Q: What is the target, and where does the binder sit?

A: It is the tellurite resistance protein TerB from Flavobacteriaceae, possibly just one domain of it. An 84-residue helical minibinder lies against a mostly helical site near the end of its chain. All structures and binding outcomes here are computed, not measured.

Q: The target sequence is: MERKDIDFYQVLGKLFYAVAATDKRVVAEEINAFKKYLKTKWIKAEEFKNHNNYEGIKQIYLTFEALNQQDSPDPETYFEAFIKFKKNNEHLFSKNLKQLISSTAHAIANSYARKNKSELIMLAQLDLELKKE

The starting binder is: DREDVIEFYTDFVEELFSDFGLSPRLTEDVTDALADVAKDPDNVEEAKDLFKSLLRLLAAHIAENNDNDDDLEELLDEAREFLN

Structure prediction before any mutation:
């Protein structure tokens, strides 16, 4: 499997923060859903099974947490950073990884009350980007 | 009349999202947002804005992929007529 560096894990943290913060507020339910997926789904994923999976996955969470501590965050900026990174690094995103990313984003979005317009548009754009080969 | 508009938007979203392979959960969430218009007229402008944003996103995706799908173009034209 191709080596993933810290930028890859950081951009995932940016993505998941962007999904959680679309309504300008990150609530505990979203954080808990995110942490649960990292601890259960990401740790067991074939992509991360052998080496450095704990440290990389931890970096996803640490990036999310750092962004969540900022005052007026701009979630669209972080979402666009993920999109740009993926377009420049398509070889890092296997079908299984794309499914894991999508399911994690949707789990965050579904962990709290009904989605707002901004979140629905972001999830639609994410789904379209992840369908690309 | 309002019910007819909601049914059109719902049918449009279900068909188009299926054709693009978007997740069924996302389709349900969007159609639920559209259905709220039936319950509260104050939601009409929010639903129109959501629908316009989805049309823009899908049109950009079609253009990026150089897709000449006549059925999708017809659906977009029908949606524009309802927005006018």
């Amino acid at each position: 499997m191709e080596r993933k560096d810290i930028d890859f894990y950081q951009v995932l943290g940016k993505l998941f923060y962007a999904v959680a913060a679309t309504d300008k507020r990150v609530v505990a339910e979203e954080i808990n859903a995110f942490k649960k997926y990292l601890k259960t789904k990401w740790i067991k994923a074939e992509e991360f099974k052998n080496h450095n999976n704990y440290e990389g996955i931890k970096q996803i969470y640490l990036t999310f947490e750092a962004l969540n501590q900022q005052d007026s965050p701009d979630p669209e900026t972080y979402f666009e950073a993920f999109i740009k990174f993926k377009k420049n690094n398509e070889h890092l995103f296997s079908k299984n990884l794309k499914q894991l990313i999508s399911s994690t984003a949707h789990a965050i979005a579904n962990s709290y009350a009904r989605k707002n317009k901004s979140e629905l548009i972001m999830l639609a754009q994410l789904d379209l980007e992840l369908k690309k080969e | 009349d309002r019910e007819d508009v909601i049914e059109f938007y719902t049918d449009f979203v279900e068909e188009l999202f299926s054709d693009f392979g978007l997740s069924p959960r996302l389709t349900e969430d969007v159609t639920d947002a559209l259905a709220d218009v039936a319950k509260d007229p104050d939601n009409v402008e929010e639903a129109k804005d959501l629908f316009k944003s989805l049309l823009r996103l899908l049109a950009a995706h079609i253009a990026e992929n150089n897709d000449n799908d006549d059925d999708l173009e017809e659906l977009l034209d029908e949606a524009r007529e309802f927005l006018n």

What is the site made of?

A: The target's L120, I121, L123, A124 and L128 form a nonpolar strip along a helix. Around it lie charged residues, including R114, K115, K117, D127, K131 and K132.

Q: Take G to V at position 21, where the binder's loop glycine grazes target K131. Is the predicted hold any different?

A: Yes, it weakens, and the variant has no reliable placement on the target. Glycine allows backbone angles that valine resists, which this loop may need.

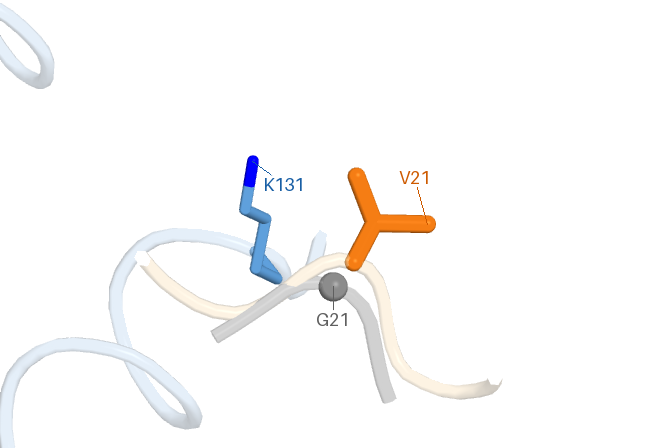
G to V at position 21 near target K131, with the old side chain gray, the new one orange and target residues blue. Here and below, any dashes link polar atoms that lie close in one sampled model; the text goes by what most predictions agree on, which may be fewer bonds.

Q: Binder S53, in helix 3, rests against target I121. Is predicted binding worse or better with S to L at position 53?

A: Worse. The arrangement of the complex becomes uncertain. Leucine suits isoleucine chemically, but there may be room only for something small.

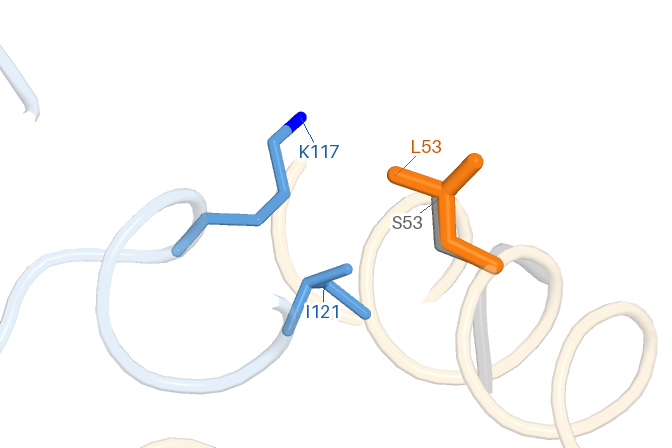
S to L at position 53, with target K117 and I121.

Q: On the same helix, L50 meets target K117 and I121. Does L to F at position 50 improve predicted binding?

A: Yes, greatly, and this becomes the current lead. F50 keeps both contacts and reaches target L120, while binder E46 gains a salt bridge to K117. The broad ring probably covers this nonpolar patch, including the lysine's carbon chain, more fully.

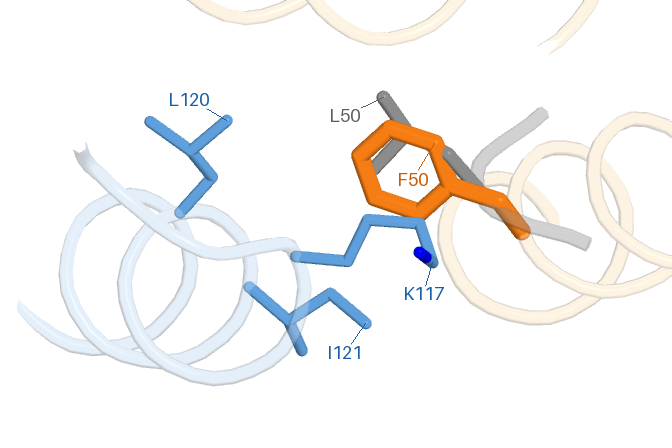
L to F at position 50, with target K117, L120 and I121.

Q: Binder A33, in helix 2, brushes target L120, and N65, in helix 3, lies against target K132. Is A to P at position 33 with N to S at position 65 an upgrade or a downgrade?

A: A large predicted downgrade, with no dependable binding position. Proline may disrupt the helix, or serine may be a poor substitute for N65; this variant cannot separate the two.

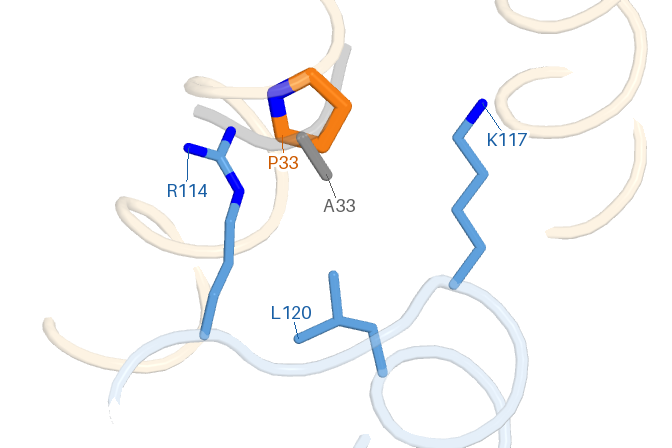
A to P at position 33, with target R114, K117 and L120.

Q: In helix 2, binder V30 sits against target L120. What is expected from V to T at position 30?

A: Likely improved binding, so it joins F50 in the current lead. T30 only skims L120, F50 loses its L120 contact, and the E46 salt bridge disappears. The contacts do not explain the gain, though they suggest those interactions are dispensable.

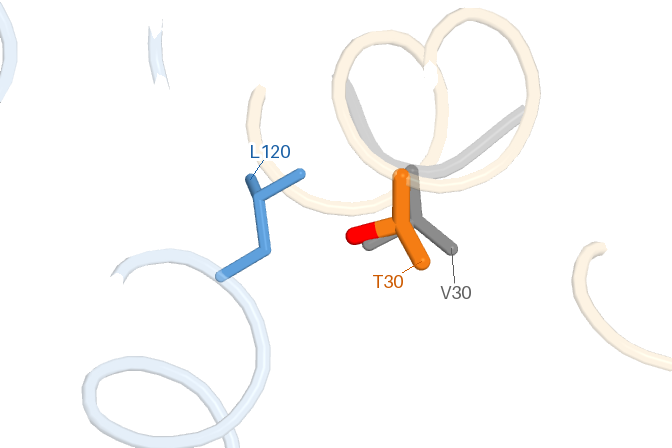
V to T at position 30, with target L120.

Q: In binder helix 3, L58 grazes target L128, while H61 leans on L128 and K132. With L to I at position 58 and H to V at position 61, does the modelled hold change?

A: Yes, it falls sharply, and no trustworthy complex emerges. Both new side chains branch close to the backbone, which may suit this helix poorly, but neither can be blamed alone.

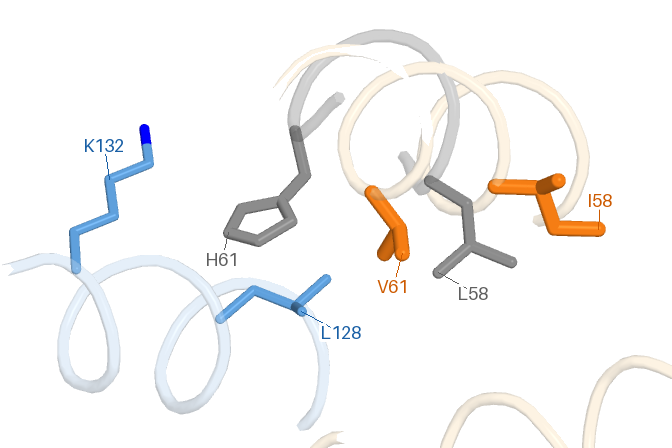
L to I at position 58 and H to V at position 61, with target L128 and K132.

Q: Binder L26, in helix 2, nestles against target H106, L123 and A124. Is predicted binding worse or better with L to Y at position 26?

A: Much worse. Tyrosine keeps those neighbours and hydrogen-bonds to target H106, D127 and the backbone of L123 and A124, but binder L22 loses touch with D127. The larger ring may crowd the site at a cost that hydrogen bonds cannot repay.

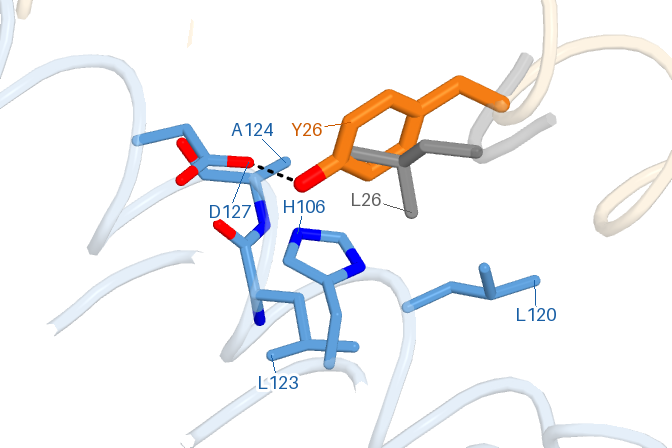
L to Y at position 26, with target H106, L120, L123, A124 and D127.

Q: Binder L57, in helix 3, covers target A124, Q125 and L128. Does L to K at position 57 improve predicted binding?

A: No, it makes it worse. Lysine forms a salt bridge with target E76 and touches I121 and Q125, but leaves A124 and L128. Binder E64 also loses its bridge to target K132. A charge probably fits poorly over this nonpolar strip.

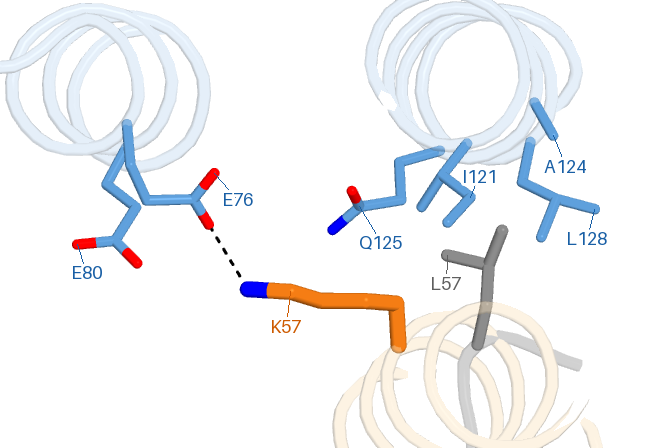
L to K at position 57, with target E76, E80, I121, A124, Q125 and L128.

Q: Binder A35, in helix 2, has no steady target contact, whereas H61 touches L128 and K132. Is A to L at position 35 with H to V at position 61 an upgrade or a downgrade?

A: A large downgrade in the prediction. L35 stays clear of the target, and V61 keeps L128 but loses K132. Both variants carrying V61 fare badly, which casts suspicion on it without isolating it.

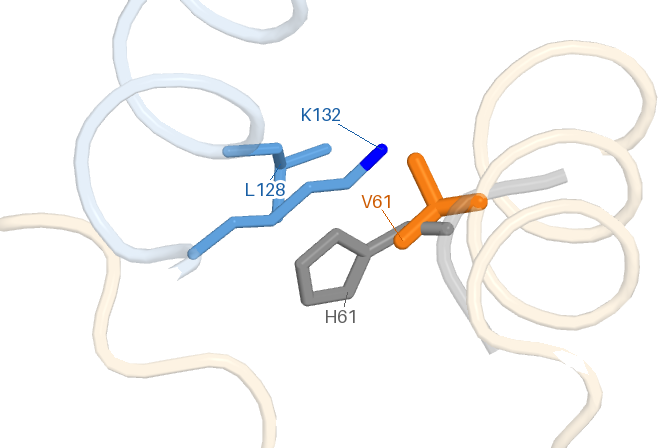
H to V at position 61, with target L128 and K132.

Q: Binder F50 now rests on target K117 and I121. What is expected from F to M at position 50?

A: Likely impaired binding. Methionine keeps K117 but loses I121, and the return of binder E46's salt bridge does not compensate. With leucine also inferior here, the ring's breadth seems to matter.

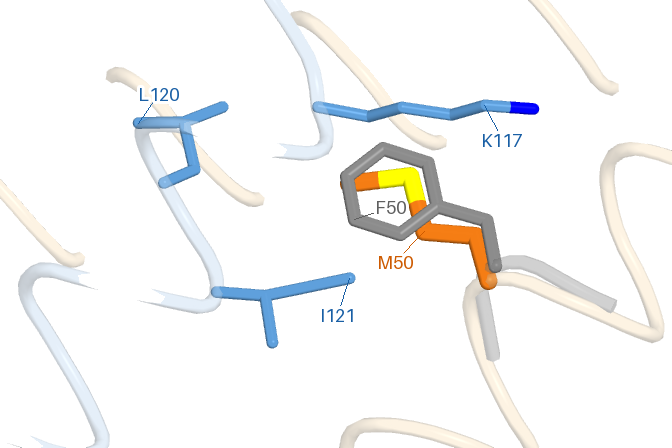
F to M at position 50, with target K117, L120 and I121.

Q: Binder L57 again spans target A124, Q125 and L128. With L to V at position 57, is the predicted hold any different?

A: Not really, so the current lead keeps leucine. Valine retains A124 and Q125 but misses L128. Given the lysine result, nonpolar character seems more important here than length.

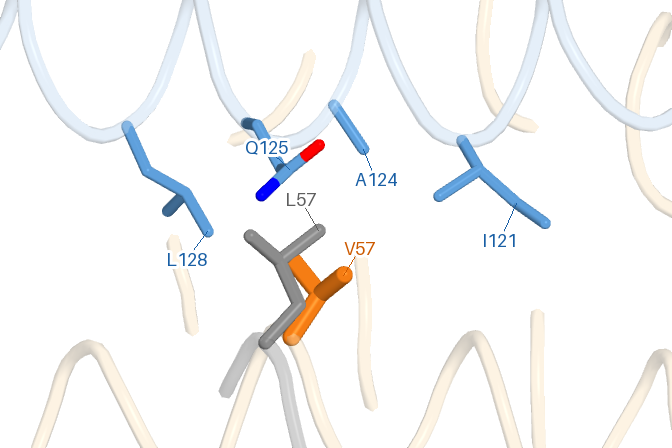
L to V at position 57, with target I121, A124, Q125 and L128.

Q: Neither A63 in binder helix 3 nor A79 in helix 4 steadily touches the target. Is predicted binding worse or better with A to R at position 63 and A to G at position 79?

A: Worse. Neither replacement reaches the target, though binder L22 loses contact with target D127. Glycine might loosen helix 4, but the contacts give no clear cause.

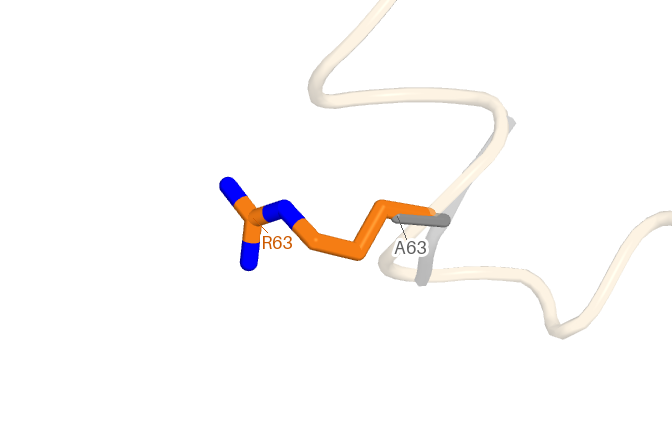
A to R at position 63, with no target residue close enough to draw.

Q: Binder N65 now just brushes target K132. Does N to A at position 65 improve predicted binding?

A: No, it is far worse, and the binder's placement becomes doubtful. So light a contact hardly explains that. Asparagine may help shape the end of helix 3, a role serine might also fail to fill.

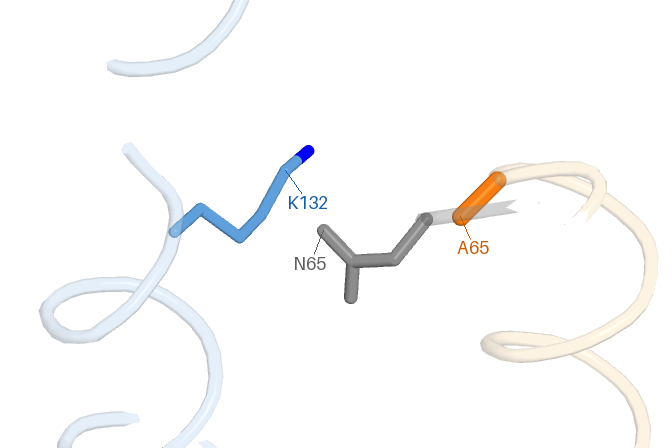
N to A at position 65 near target K132, with the variant laid onto the earlier design's pose.

Q: Binder V5, in helix 1, and D67, in a loop, make no lasting target contact. Is V to T at position 5 with D to N at position 67 an upgrade or a downgrade?

A: A predicted upgrade, and both enter the current lead. Neither new residue touches the target, but binder L22 gains contact with target A124. The effect is presumably indirect and cannot be credited to either replacement alone.

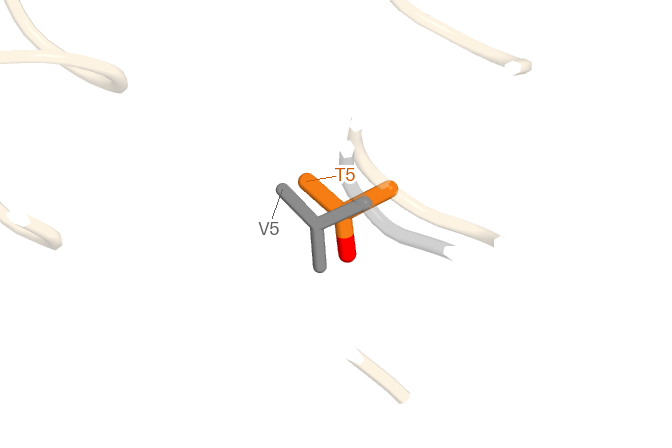
V to T at position 5, with no target residue close enough to draw.

Q: Binder L26 still meets target H106, L123 and A124. What is expected from L to M at position 26?

A: Likely impaired binding. Methionine trades H106 for L120, while binder F17, R25 and D29 lose their packing against target A124, N110 and K115, respectively. As with tyrosine, a different shape seems to unsettle the surrounding fit.

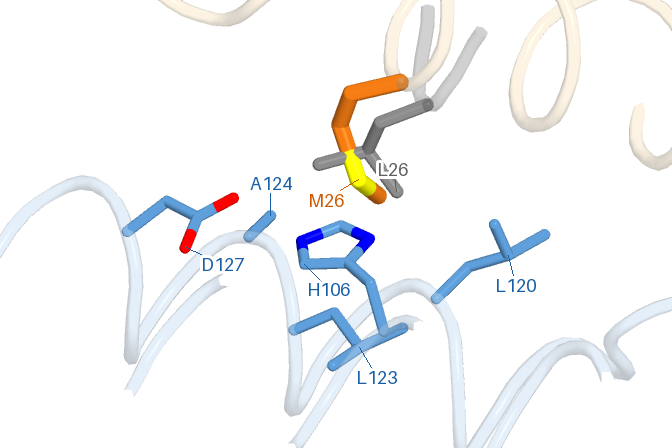
L to M at position 26, with target H106, L120, L123, A124 and D127.

Q: Binder A33 lightly touches target L120. With A to N at position 33, does the modelled hold change?

A: Yes, it weakens. Asparagine presses against L120 and hydrogen-bonds to the backbone of target K115. However, binder F17 and L22 lose target A124, and R25 loses target N110. The larger residue may shift the binder off those contacts.

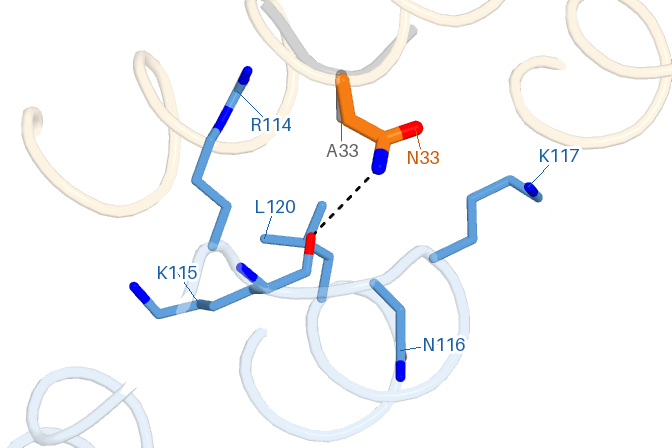
A to N at position 33, with target R114, K115, N116, K117 and L120.

Q: Binder L26 contacts target H106, L123 and A124, and T30 skims L120. Is predicted binding worse or better with L to I at position 26 and T to I at position 30?

A: Much worse. I26 keeps the same neighbours and I30 settles against L120, but binder G21 loses a backbone hydrogen bond to target K131, and F17 and R25 lose target contacts too. Either replacement could be altering how the binder sits.

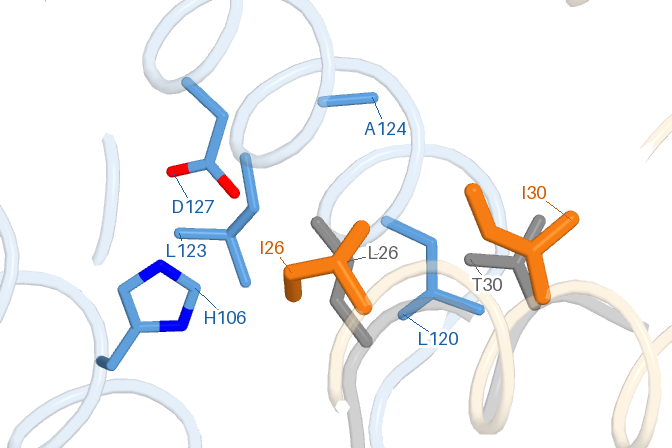
L to I at position 26 and T to I at position 30, with target H106, L120, L123, A124 and D127.

Q: In the current lead, now carrying T5 and N67, binder N65 still grazes target K132. Does N to A at position 65 improve predicted binding here?

A: No, it is again far worse, with no convincing placement. The repeat supports a structural role for asparagine, though the contacts do not reveal one.

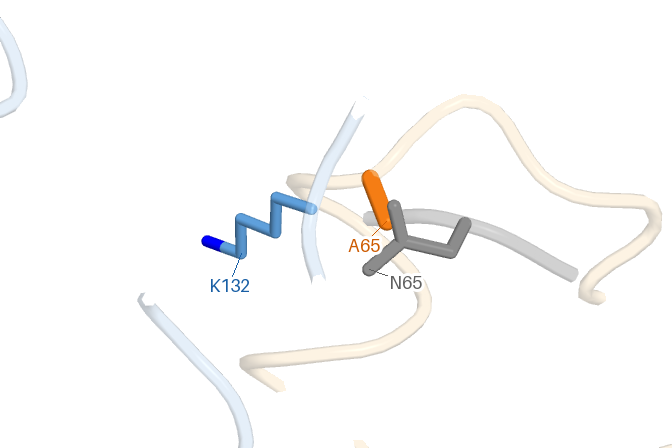
N to A at position 65 beside target K132, with the variant overlaid on the earlier design's pose.

Q: Binder E14, in helix 1, has no steady contact with the target. Is E to R at position 14 an upgrade or a downgrade?

A: Neither; it is a predicted sideways move, so E14 stays. Arginine also remains off the interface, which probably explains why reversing the charge matters little.

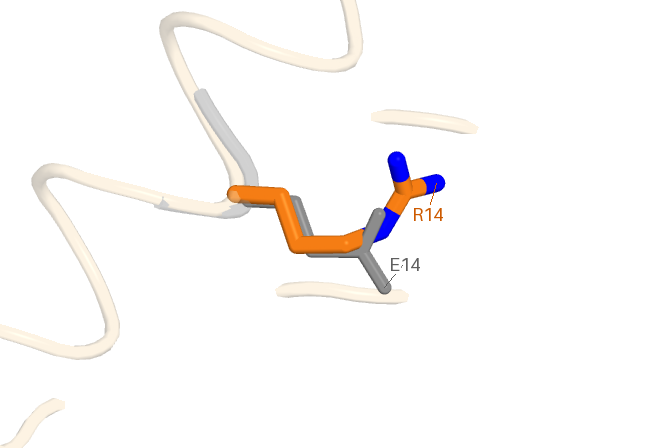
E to R at position 14, with no target residue close enough to draw.

Q: Which design is best overall?

A: The one carrying T5, T30, F50 and N67. It is predicted to bind far better than the start, with a confidently modelled interface.

Its sequence is: DREDTIEFYTDFVEELFSDFGLSPRLTEDTTDALADVAKDPDNVEEAKDFFKSLLRLLAAHIAENNNNDDDLEELLDEAREFLN

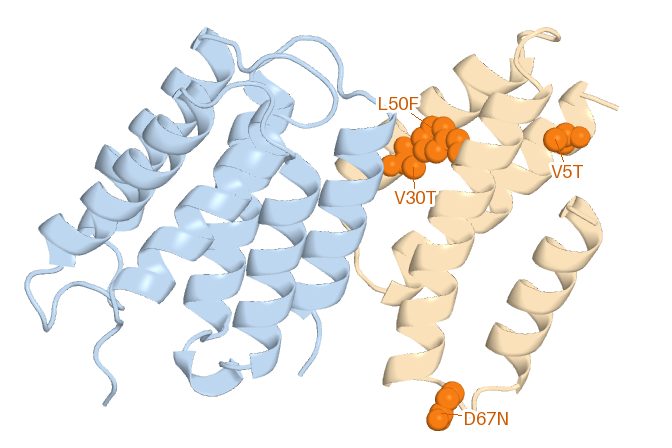
The final complex, with the target pale blue, the binder pale orange and side chains that differ from the start as orange spheres.

Q: What does this target want from a binder?

A: The predictions favor well-fitted cover for its nonpolar strip. That means phenylalanine at binder position 50 over target K117 and I121, leucine at 26 against H106, L123 and A124, and a nonpolar leucine or valine at 57. Binder F17, F20, L22 and H61 complete the cover over A124 and L128. At the rim, binder D29, D36 and E64 form salt bridges with target K115, R114, and K87 plus K132, respectively, though no variant tests them directly.

The predictions also favor glycine at binder position 21, small residues at 33 and 53, threonine at 30 and asparagine at 65, with T5 and N67 helping as a pair. They argue against extra bulk at 26, 33 or 53, lysine at 57 and, less certainly, valine at 61. New hydrogen bonds and salt bridges are no guarantee: several variants gain them while losing other contacts, and are predicted to bind worse.